Client: The target is a DUF2203 domain-containing protein from Planctomycetota.

Target sequence: MNKPQTEFQRTFTVEEANATLPLVRAICQDLSSLSHEVVERKERLSVLLAGRDENRDDLYRQELVQIEEELELDSQRIVEYVQELRDLGVEPKGGVEGLVDFPSMMDGRVVFLCWKLDEPEVLHWHEVEEGFSGRQPLVVGSGTRQSLDGSGSESGP

Starting minibinder: MSEKEKEKERLLKEMAKLLVRLERLAQFFRRALEAAKESAEEKGRPFDFDEFFGPEEEVVEQYFEKFEEAKEELEELFEEFEELQ

The two are predicted to dock like this:
Amino acid sequence: MNKPQTEFQRTFTVEEANATLPLVRAICQDLSSLSHEVVERKERLSVLLAGRDENRDDLYRQELVQIEEELELDSQRIVEYVQELRDLGVEPKGGVEGLVDFPSMMDGRVVFLCWKLDEPEVLHWHEVEEGFSGRQPLVVGSGTRQSLDGSGSESGP
Amino acid sequence: MSEKEKEKERLLKEMAKLLVRLERLAQFFRRALEAAKESAEEKGRPFDFDEFFGPEEEVVEQYFEKFEEAKEELEELFEEFEELQ
């Protein structure tokens, strides 16, 4: 059964999203680093469990307990990073890649401005029901009539 | 273990939770400060603390309020703990 659609706290213009980006980037860098560590810890746990001889070896049991404790702490930290992003009005979409969406209004409907940790600024968007693979560039005048920022488009290269 | 000792243990656990919360809130401020310094360097201007809170001021203020609330709770628990002496 589907959850009710989440109500967004705010919407961003492109300028507002880019102004927020220094802080969002700092959070996403820490979240991405932690997410990579979690992947590594889960792989180590899988190897230990695949060793399959679950004897009462104290060293083996101590290592299992330690990894499980570390993963529990990782989970709490991830929730906190996610909450920090959501408090800023930003939706985290992928911790490892540092992928986030900024809710935005385009032609009277909500879309997502899409940003990924390695990108220097917000330059893409996609429909709410699509994800990263459906992202499109924020280029006014390239065949689209959504010139919400029409006056500023001009100075040229 | 006496009722008094059980109550002290409960208070210490609650105080420890508040200390962890305060630490996590401080980490948010550290990241916000670093983001502000980075932004000022990109603009080629001296760091201006009032300018730092521009677009994110409301969120930063909410986190200051969260920090103050957690601090006040910790102080109240510390007073309760002292009264059990």
């Amino acid at each position: 059964m589907n959850k009710p659609q989440t109500e967004f706290q705010r919407t961003f213009t492109v300028e507002e999203a880019n102004a927020t980006l220094p802080l969002v980037r700092a959070i996403c860098q820490d979240l991405s680093s932690l997410s990579h560590e979690v992947v590594e810890r889960k792989e180590r746990l899988s190897v230990l469990l695949a060793g399959r001889d679950e004897n009462r070896d104290d060293l083996y049991r101590q290592e299992l307990v330690q990894i499980e404790e570390e993963l529990e702490l990782d989970s709490q930290r991830i929730v906190e990073y996610v909450q920090e992003l959501r408090d800023l009005g930003v939706e985290p979409k992928g911790g490892v890649e540092g992928l986030v969406d900024f809710p935005s209004m385009m032609d009277g409907r909500v879309v997502f401005l899409c940003w990924k940790l390695d990108e220097p600024e917000v330059l893409h968007w996609h429909e709410v029901e699509e994800g990263f693979s459906g992202r499109q560039p924020l280029v006014v005048g390239s065949g689209t009539r959504q010139s919400l920022d029409g006056s500023g488009s001009e100075s040229g290269p | 273990m006496s009722e008094k000792e059980k109550e002290k243990e409960r208070l210490l656990k609650e105080m420890a939770k508040l200390l962890v919360r305060l630490e996590r809130l401080a980490q948010f401020f550290r990241r916000a400060l670093e983001a502000a310094k980075e932004s000022a360097e990109e603009k080629g201007r001296p760091f201006d603390f009032d300018e730092f809170f521009g677009p994110e001021e409301e969120v930063v203020e909410q986190y200051f309020e969260k920090f103050e609330e957690a601090k006040e709770e910790l102080e109240e628990l510390f007073e309760e703990f002292e009264e059990l002496q």

Consultant: All structures and binding outcomes here are computed predictions, not laboratory measurements.

Client: The first trial is Lys4Arg+Lys17Phe+Phe53Pro. None of the original binder residues touches the target consistently. What happens?

Consultant: It is a large predicted gain, and this becomes the current lead. The binder shifts, with Phe17 in its first helix resting against target Leu73 and Gln76. Pro53, in its loop, meets target Glu16, Ala19 and Thr20 and forms a backbone hydrogen bond to target Arg10. Binder Arg24 switches its salt bridge from target Glu80 to Asp30, while Arg4 finds no steady partner. Added packing and a stiffer loop may help, but the substitutions' contributions cannot be separated here.

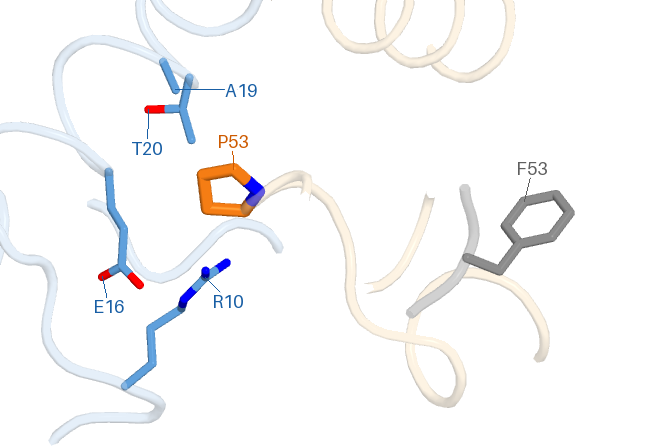
Phe53Pro near target Arg10, Glu16, Ala19 and Thr20, with the old binder overlaid on the new pose, the old side chain gray, the new one orange and target residues blue. Only one of the repeated predictions is pictured each time, with dashes for its possible hydrogen bonds; the text follows the consensus of the predictions, so the two can differ.

Client: Binder Pro55 lies against target Leu88. What about Pro55Ile?

Consultant: It ranks far worse than the current lead. Ile55 reaches target Leu23 as well as Leu88, but binder Pro53 loses its bond to target Arg10. Proline's rigidity probably matters more to this loop than extra hydrophobic surface.

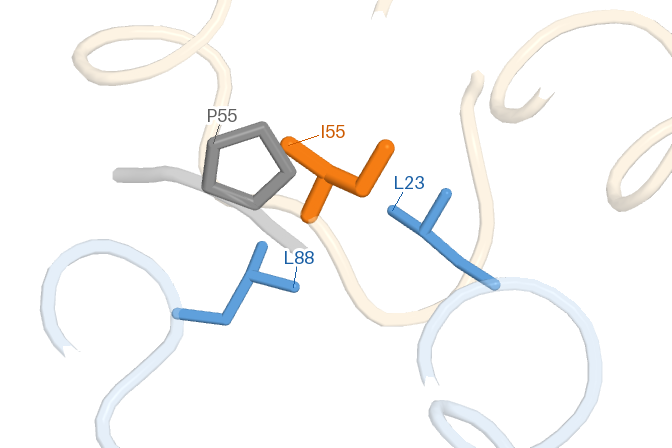
Pro55Ile with target Leu23 and Leu88.

Client: And Ala16Lys, where the first-helix alanine has no lasting target contact?

Consultant: That is predicted to weaken binding greatly. Lys16 only grazes target Glu69 and Leu73. Salt bridges appear elsewhere, but binder Arg24 loses its bridge to target Asp30 and binder Phe28 leaves target Ile27, apparently a poor exchange.

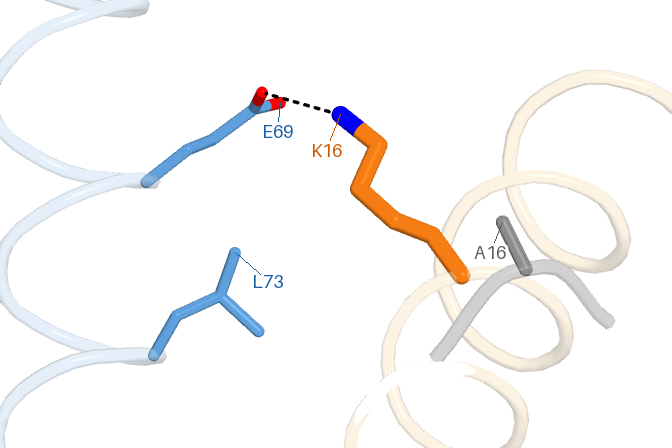
Ala16Lys beside target Glu69 and Leu73.

Client: Next is Lys13Phe+Phe28Met+Pro53Asn. Lys13 brushes target Glu69, Phe28 contacts target Ile27, Glu84 and Leu88, and Pro53 holds the target patch around Arg10 and Thr20.

Consultant: The set is computed to be strongly unfavorable. In a shifted pose, Phe13 skims target Gln76, Met28 meets target Leu23 and Ile27, and Asn53 has no stable contact. Losing the aromatic ring or the proline could each be costly, though neither is tested alone.

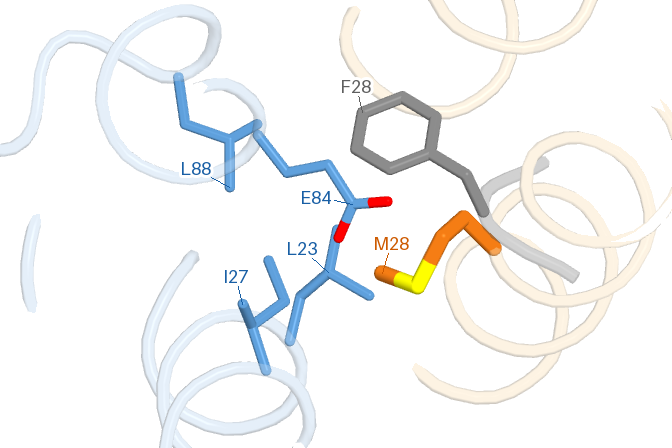
Phe28Met among target Leu23, Ile27, Glu84 and Leu88.

Client: How does Arg24Lys+Leu25Met+Ala32Asp fare? Arg24 bridges target Asp30 and Glu84 and leans on Glu80 and Tyr81. Leu25 and Ala32 just reach target Glu80 and Leu23, respectively.

Consultant: It is a large predicted loss, with no reliable bound arrangement to inspect. Lysine may span two acids less well than arginine, and aspartate may be ill suited beside a leucine, but both ideas are conjecture.

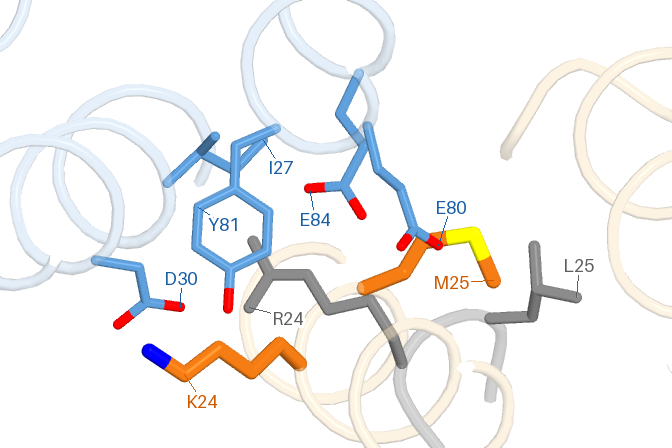
Arg24Lys+Leu25Met overlaid on the earlier pose, with target Ile27, Asp30, Glu80, Tyr81 and Glu84.

Client: In the binder's second helix, Tyr63 presses against target Asp87 and hydrogen-bonds to it. What does Tyr63Asp do?

Consultant: The variant ranks far worse and cannot be placed confidently on the target. Aspartate removes the ring and the hydrogen-bond donor, and its charge would probably repel target Asp87.

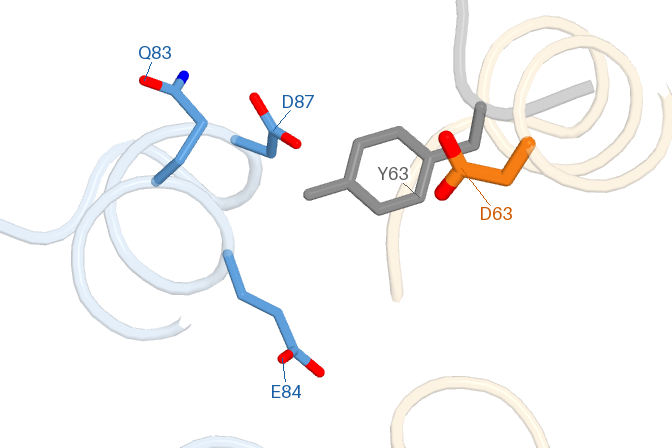
Tyr63Asp with target Gln83, Glu84 and Asp87.

Client: Binder Ala35 lightly touches target Pro22 and Leu23. How about Ala35Phe?

Consultant: It is computed to be unfavorable. Phe35 sits against target Pro22, but binder Pro53 and Gly54 lose their backbone bonds to target Arg10. The added bulk may interfere with seating the loop.

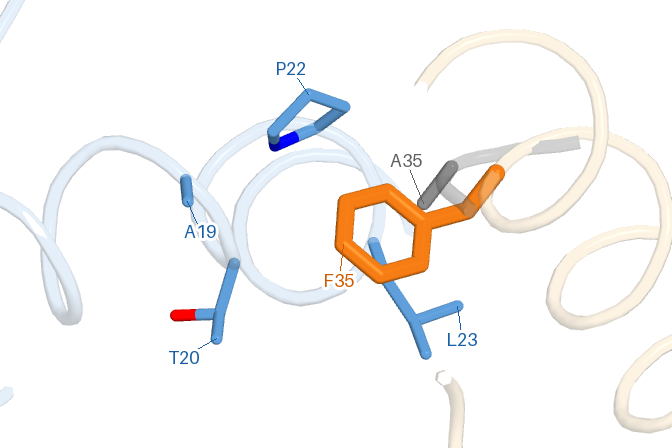
Ala35Phe near target Ala19, Thr20, Pro22 and Leu23.

Client: What of Phe17His, replacing the ring that lies on target Leu73 and Gln76?

Consultant: Binding is predicted to weaken sharply. His17 keeps no steady contact, and binder Arg24 trades its bridges to target Asp30 and Glu84 for one to Glu80. The smaller, more polar ring is probably a poor partner for leucine, which supports a role for Phe17 in the first trial's gain.

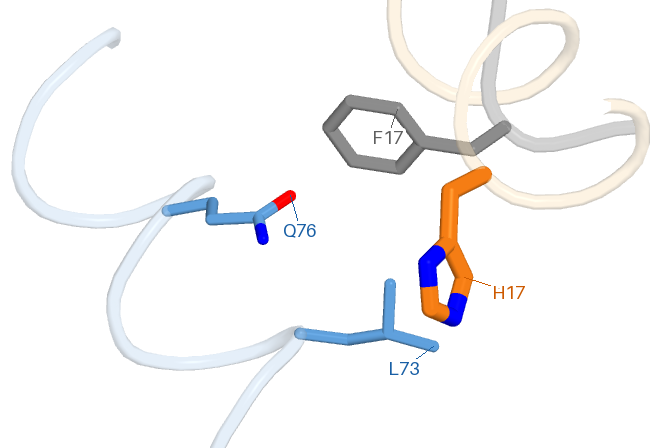
Phe17His with target Leu73 and Gln76.

Client: Consider Arg24Tyr+Phe28His+Arg31Lys. Arg24 pairs with target Asp30 and Glu84, Phe28 covers target Ile27, Glu84 and Leu88, and Arg31 rests on target Ala26 while bridging Asp30.

Consultant: This ranks far worse, and no trustworthy complex emerges. It plausibly disrupts both charge pairing and hydrophobic packing at the center of the interface, but no single substitution can be blamed.

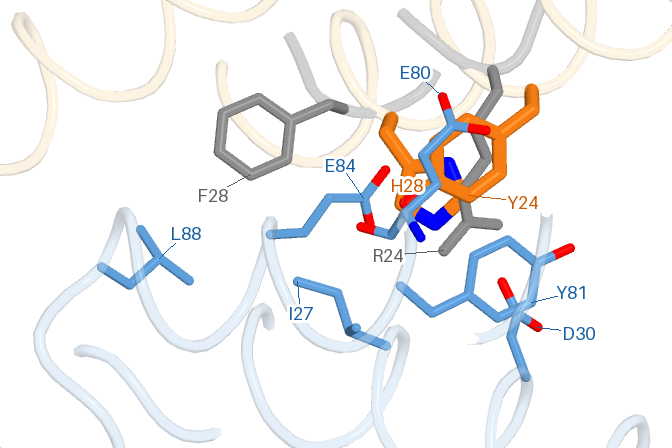
Arg24Tyr+Phe28His overlaid on the earlier pose, with target Ile27, Asp30, Glu80, Tyr81, Glu84 and Leu88.

Client: Back at binder Ala35, on the edge of target Pro22 and Leu23, what does Ala35Arg give?

Consultant: A large predicted loss, with the binder's placement left uncertain. Since phenylalanine also ranks worse here, the position seems to prefer a small side chain. Charge beside these nonpolar target residues may add to the cost.

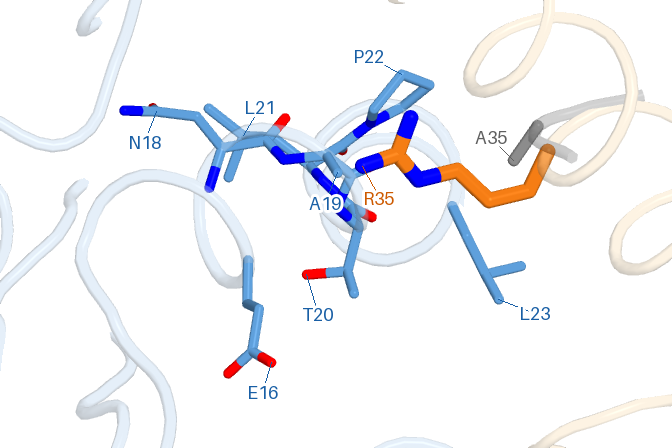
Ala35Arg overlaid on the earlier pose, near target Glu16, Ala19, Thr20, Pro22 and Leu23.

Client: Binder Glu38 also contacts target Pro22. And Glu38Ile?

Consultant: It is computed to be highly unfavorable. Ile38 still meets Pro22, so the local contact does not explain the result. Elsewhere, new packing appears, but binder Arg24, Phe28 and Pro53 lose interactions with target Asp30, Ile27 and Arg10, respectively.

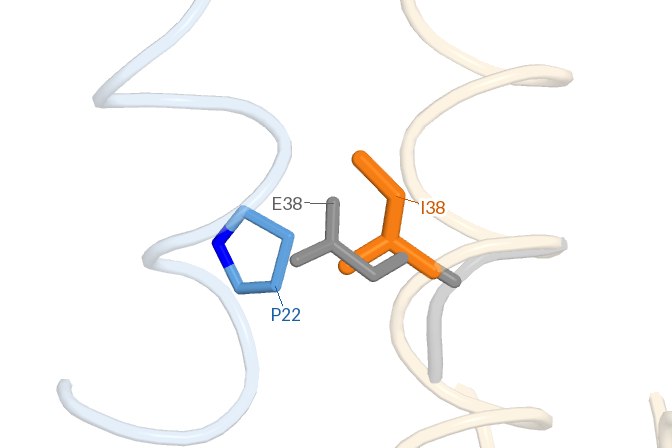
Glu38Ile beside target Pro22, with the old binder overlaid on the new pose.

Client: Binder Arg21 makes only glancing contact with target Glu80. What follows from Arg21Lys?

Consultant: It ranks better and is carried forward in the current lead. Lys21 retains the positive charge and the same marginal contact with Glu80. The contacts offer no clear reason for the predicted gain.

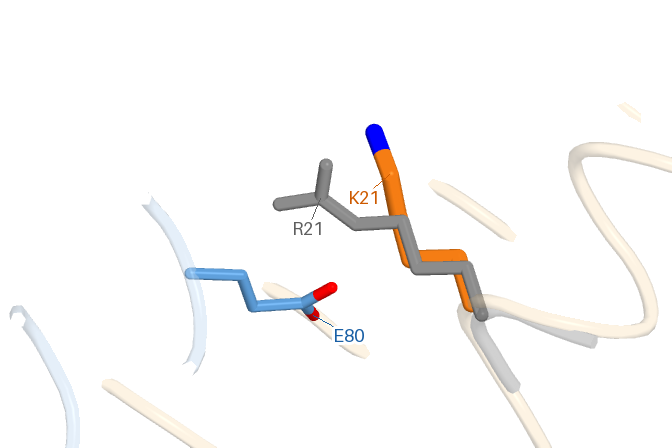
Arg21Lys next to target Glu80.

Client: With Lys21 in place and Pro55 still against target Leu88, how does Pro55Ile do?

Consultant: Again it is a large predicted loss. Ile55 contacts target Leu23 and Leu88, but binder Phe17 leaves target Gln76, Arg24 loses its bridge to target Asp30, and Phe28 leaves target Ile27. Both trials suggest that proline helps position the binder as a whole.

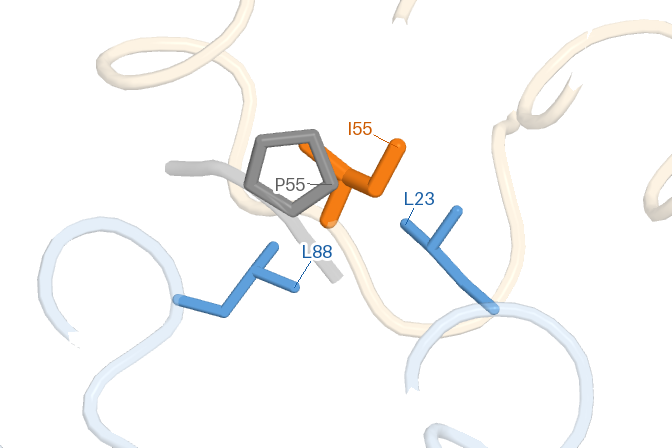
Pro55Ile alongside target Leu23 and Leu88.

Client: Now Leu25Lys+Glu34Asn+Glu56Gln. In the current lead, Leu25 and Glu34 lack steady target contacts, and Glu56 grazes target Arg10.

Consultant: Together they are predicted to weaken binding considerably. Lys25 just reaches target Glu80, while Asn34 and Gln56 have no consistent partners. The binder moves, and its loop loses the Phe52 contact with target Thr20 and the Pro53 contacts with target Arg10 and Glu16. That may explain the loss, though this trial cannot say which substitution causes it.

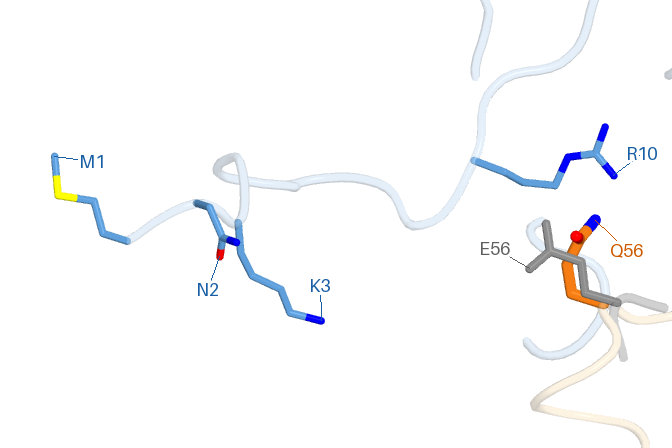
Glu56Gln with target Met1, Asn2, Lys3 and Arg10.

Client: What about Glu82Lys? That glutamate, in the binder's second helix, has no regular contact with the target.

Consultant: It ranks worse. Lys82 has none either, yet binder Phe17, Phe52 and Pro53 lose interactions with target Gln76, Thr20 and Arg10, respectively. Any effect of the charge reversal is presumably indirect, and the contacts do not reveal how it arises.

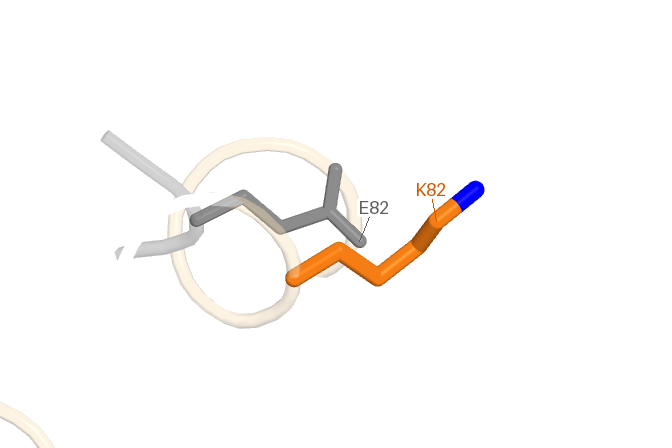
Glu82Lys, with no target residue close enough to draw.

Client: Binder Gly54 hydrogen-bonds through its backbone to target Arg10. How does Gly54Ile compare?

Consultant: It is a predicted loss. Ile54 touches target Ala19 in place of that bond, and neighboring Phe52 and Pro53 lose contacts too. A branched residue probably cannot adopt the loop shape that glycine allows.

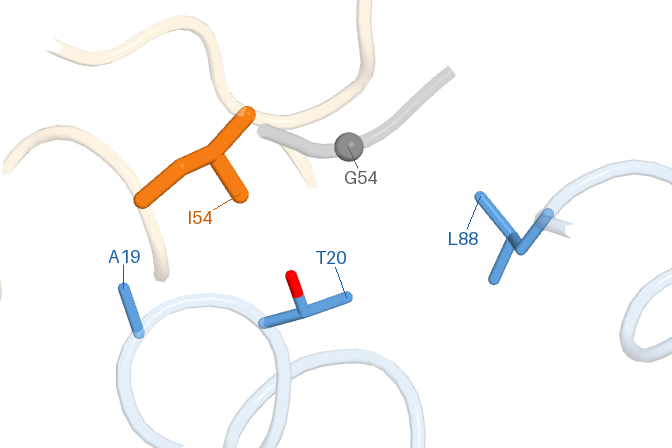
Gly54Ile near target Ala19, Thr20 and Leu88.

Client: And Glu56Gln alone, replacing the loop glutamate that brushes target Arg10?

Consultant: That ranks far worse than the current lead. Gln56 settles against target Thr20, Leu23 and Leu88 in a shifted pose, while binder Arg24 loses its target Asp30 bridge and Tyr81 contact and pairs with Glu80. Both variants containing Gln56 move, suggesting that the negative charge helps orient the binder, perhaps through attraction to target Arg10.

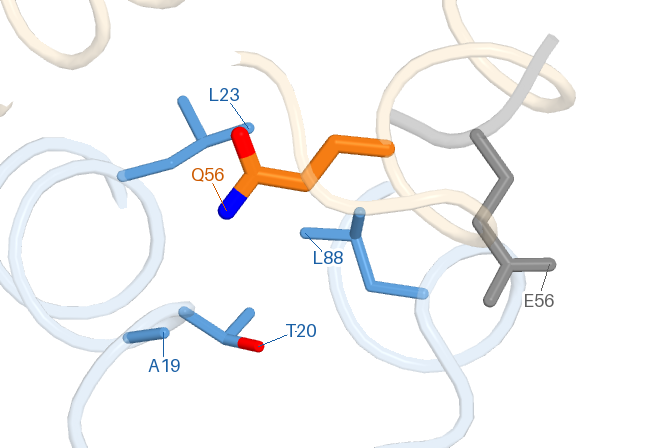
Glu56Gln near target Ala19, Thr20, Leu23 and Leu88, with the old binder overlaid on the new pose.

Client: Which design ranks best overall?

Consultant: The one carrying Lys4Arg+Lys17Phe+Arg21Lys+Phe53Pro. It ranks far better than the start, and its interface is predicted with confidence.

Final sequence: MSEREKEKERLLKEMAFLLVKLERLAQFFRRALEAAKESAEEKGRPFDFDEFPGPEEEVVEQYFEKFEEAKEELEELFEEFEELQ

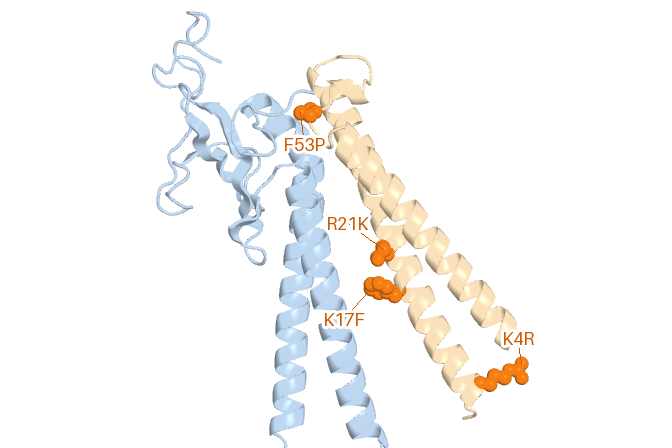
The whole final complex, with the target pale blue, the binder pale orange and side chains that differ from the start as orange spheres.

Client: What does this target want from a binder?

Consultant: Along the binder's first helix, the predictions favor hydrophobic rings and arginines. Phe17 covers target Leu73 and Gln76, and Phe28 covers target Ile27, Glu84 and Leu88. Arg24 bridges target Asp30 and Glu84, and Arg31 also pairs with Asp30, although positions 24, 28 and 31 are only tested in combinations. Small Ala35 and acidic Glu38 are preferred beside target Pro22, as is lysine over arginine at binder position 21.

In the loop, they favor Pro53, Gly54 and Pro55, whose shape appears to present the backbone to target Arg10 while resting on target Thr20 and Leu88, followed by a charged Glu56. On the second helix, Val59, Tyr63 and Lys66 surround target Asp87, offering packing, a hydrogen bond and a salt bridge.

The predictions argue against bulk at binder position 35, histidine at 17, lysine at 16 or 82, an acid at 63, and replacing the loop's prolines, glycine or Glu56. Extra local contact is not favored when it costs the interactions that seat the rest of the binder.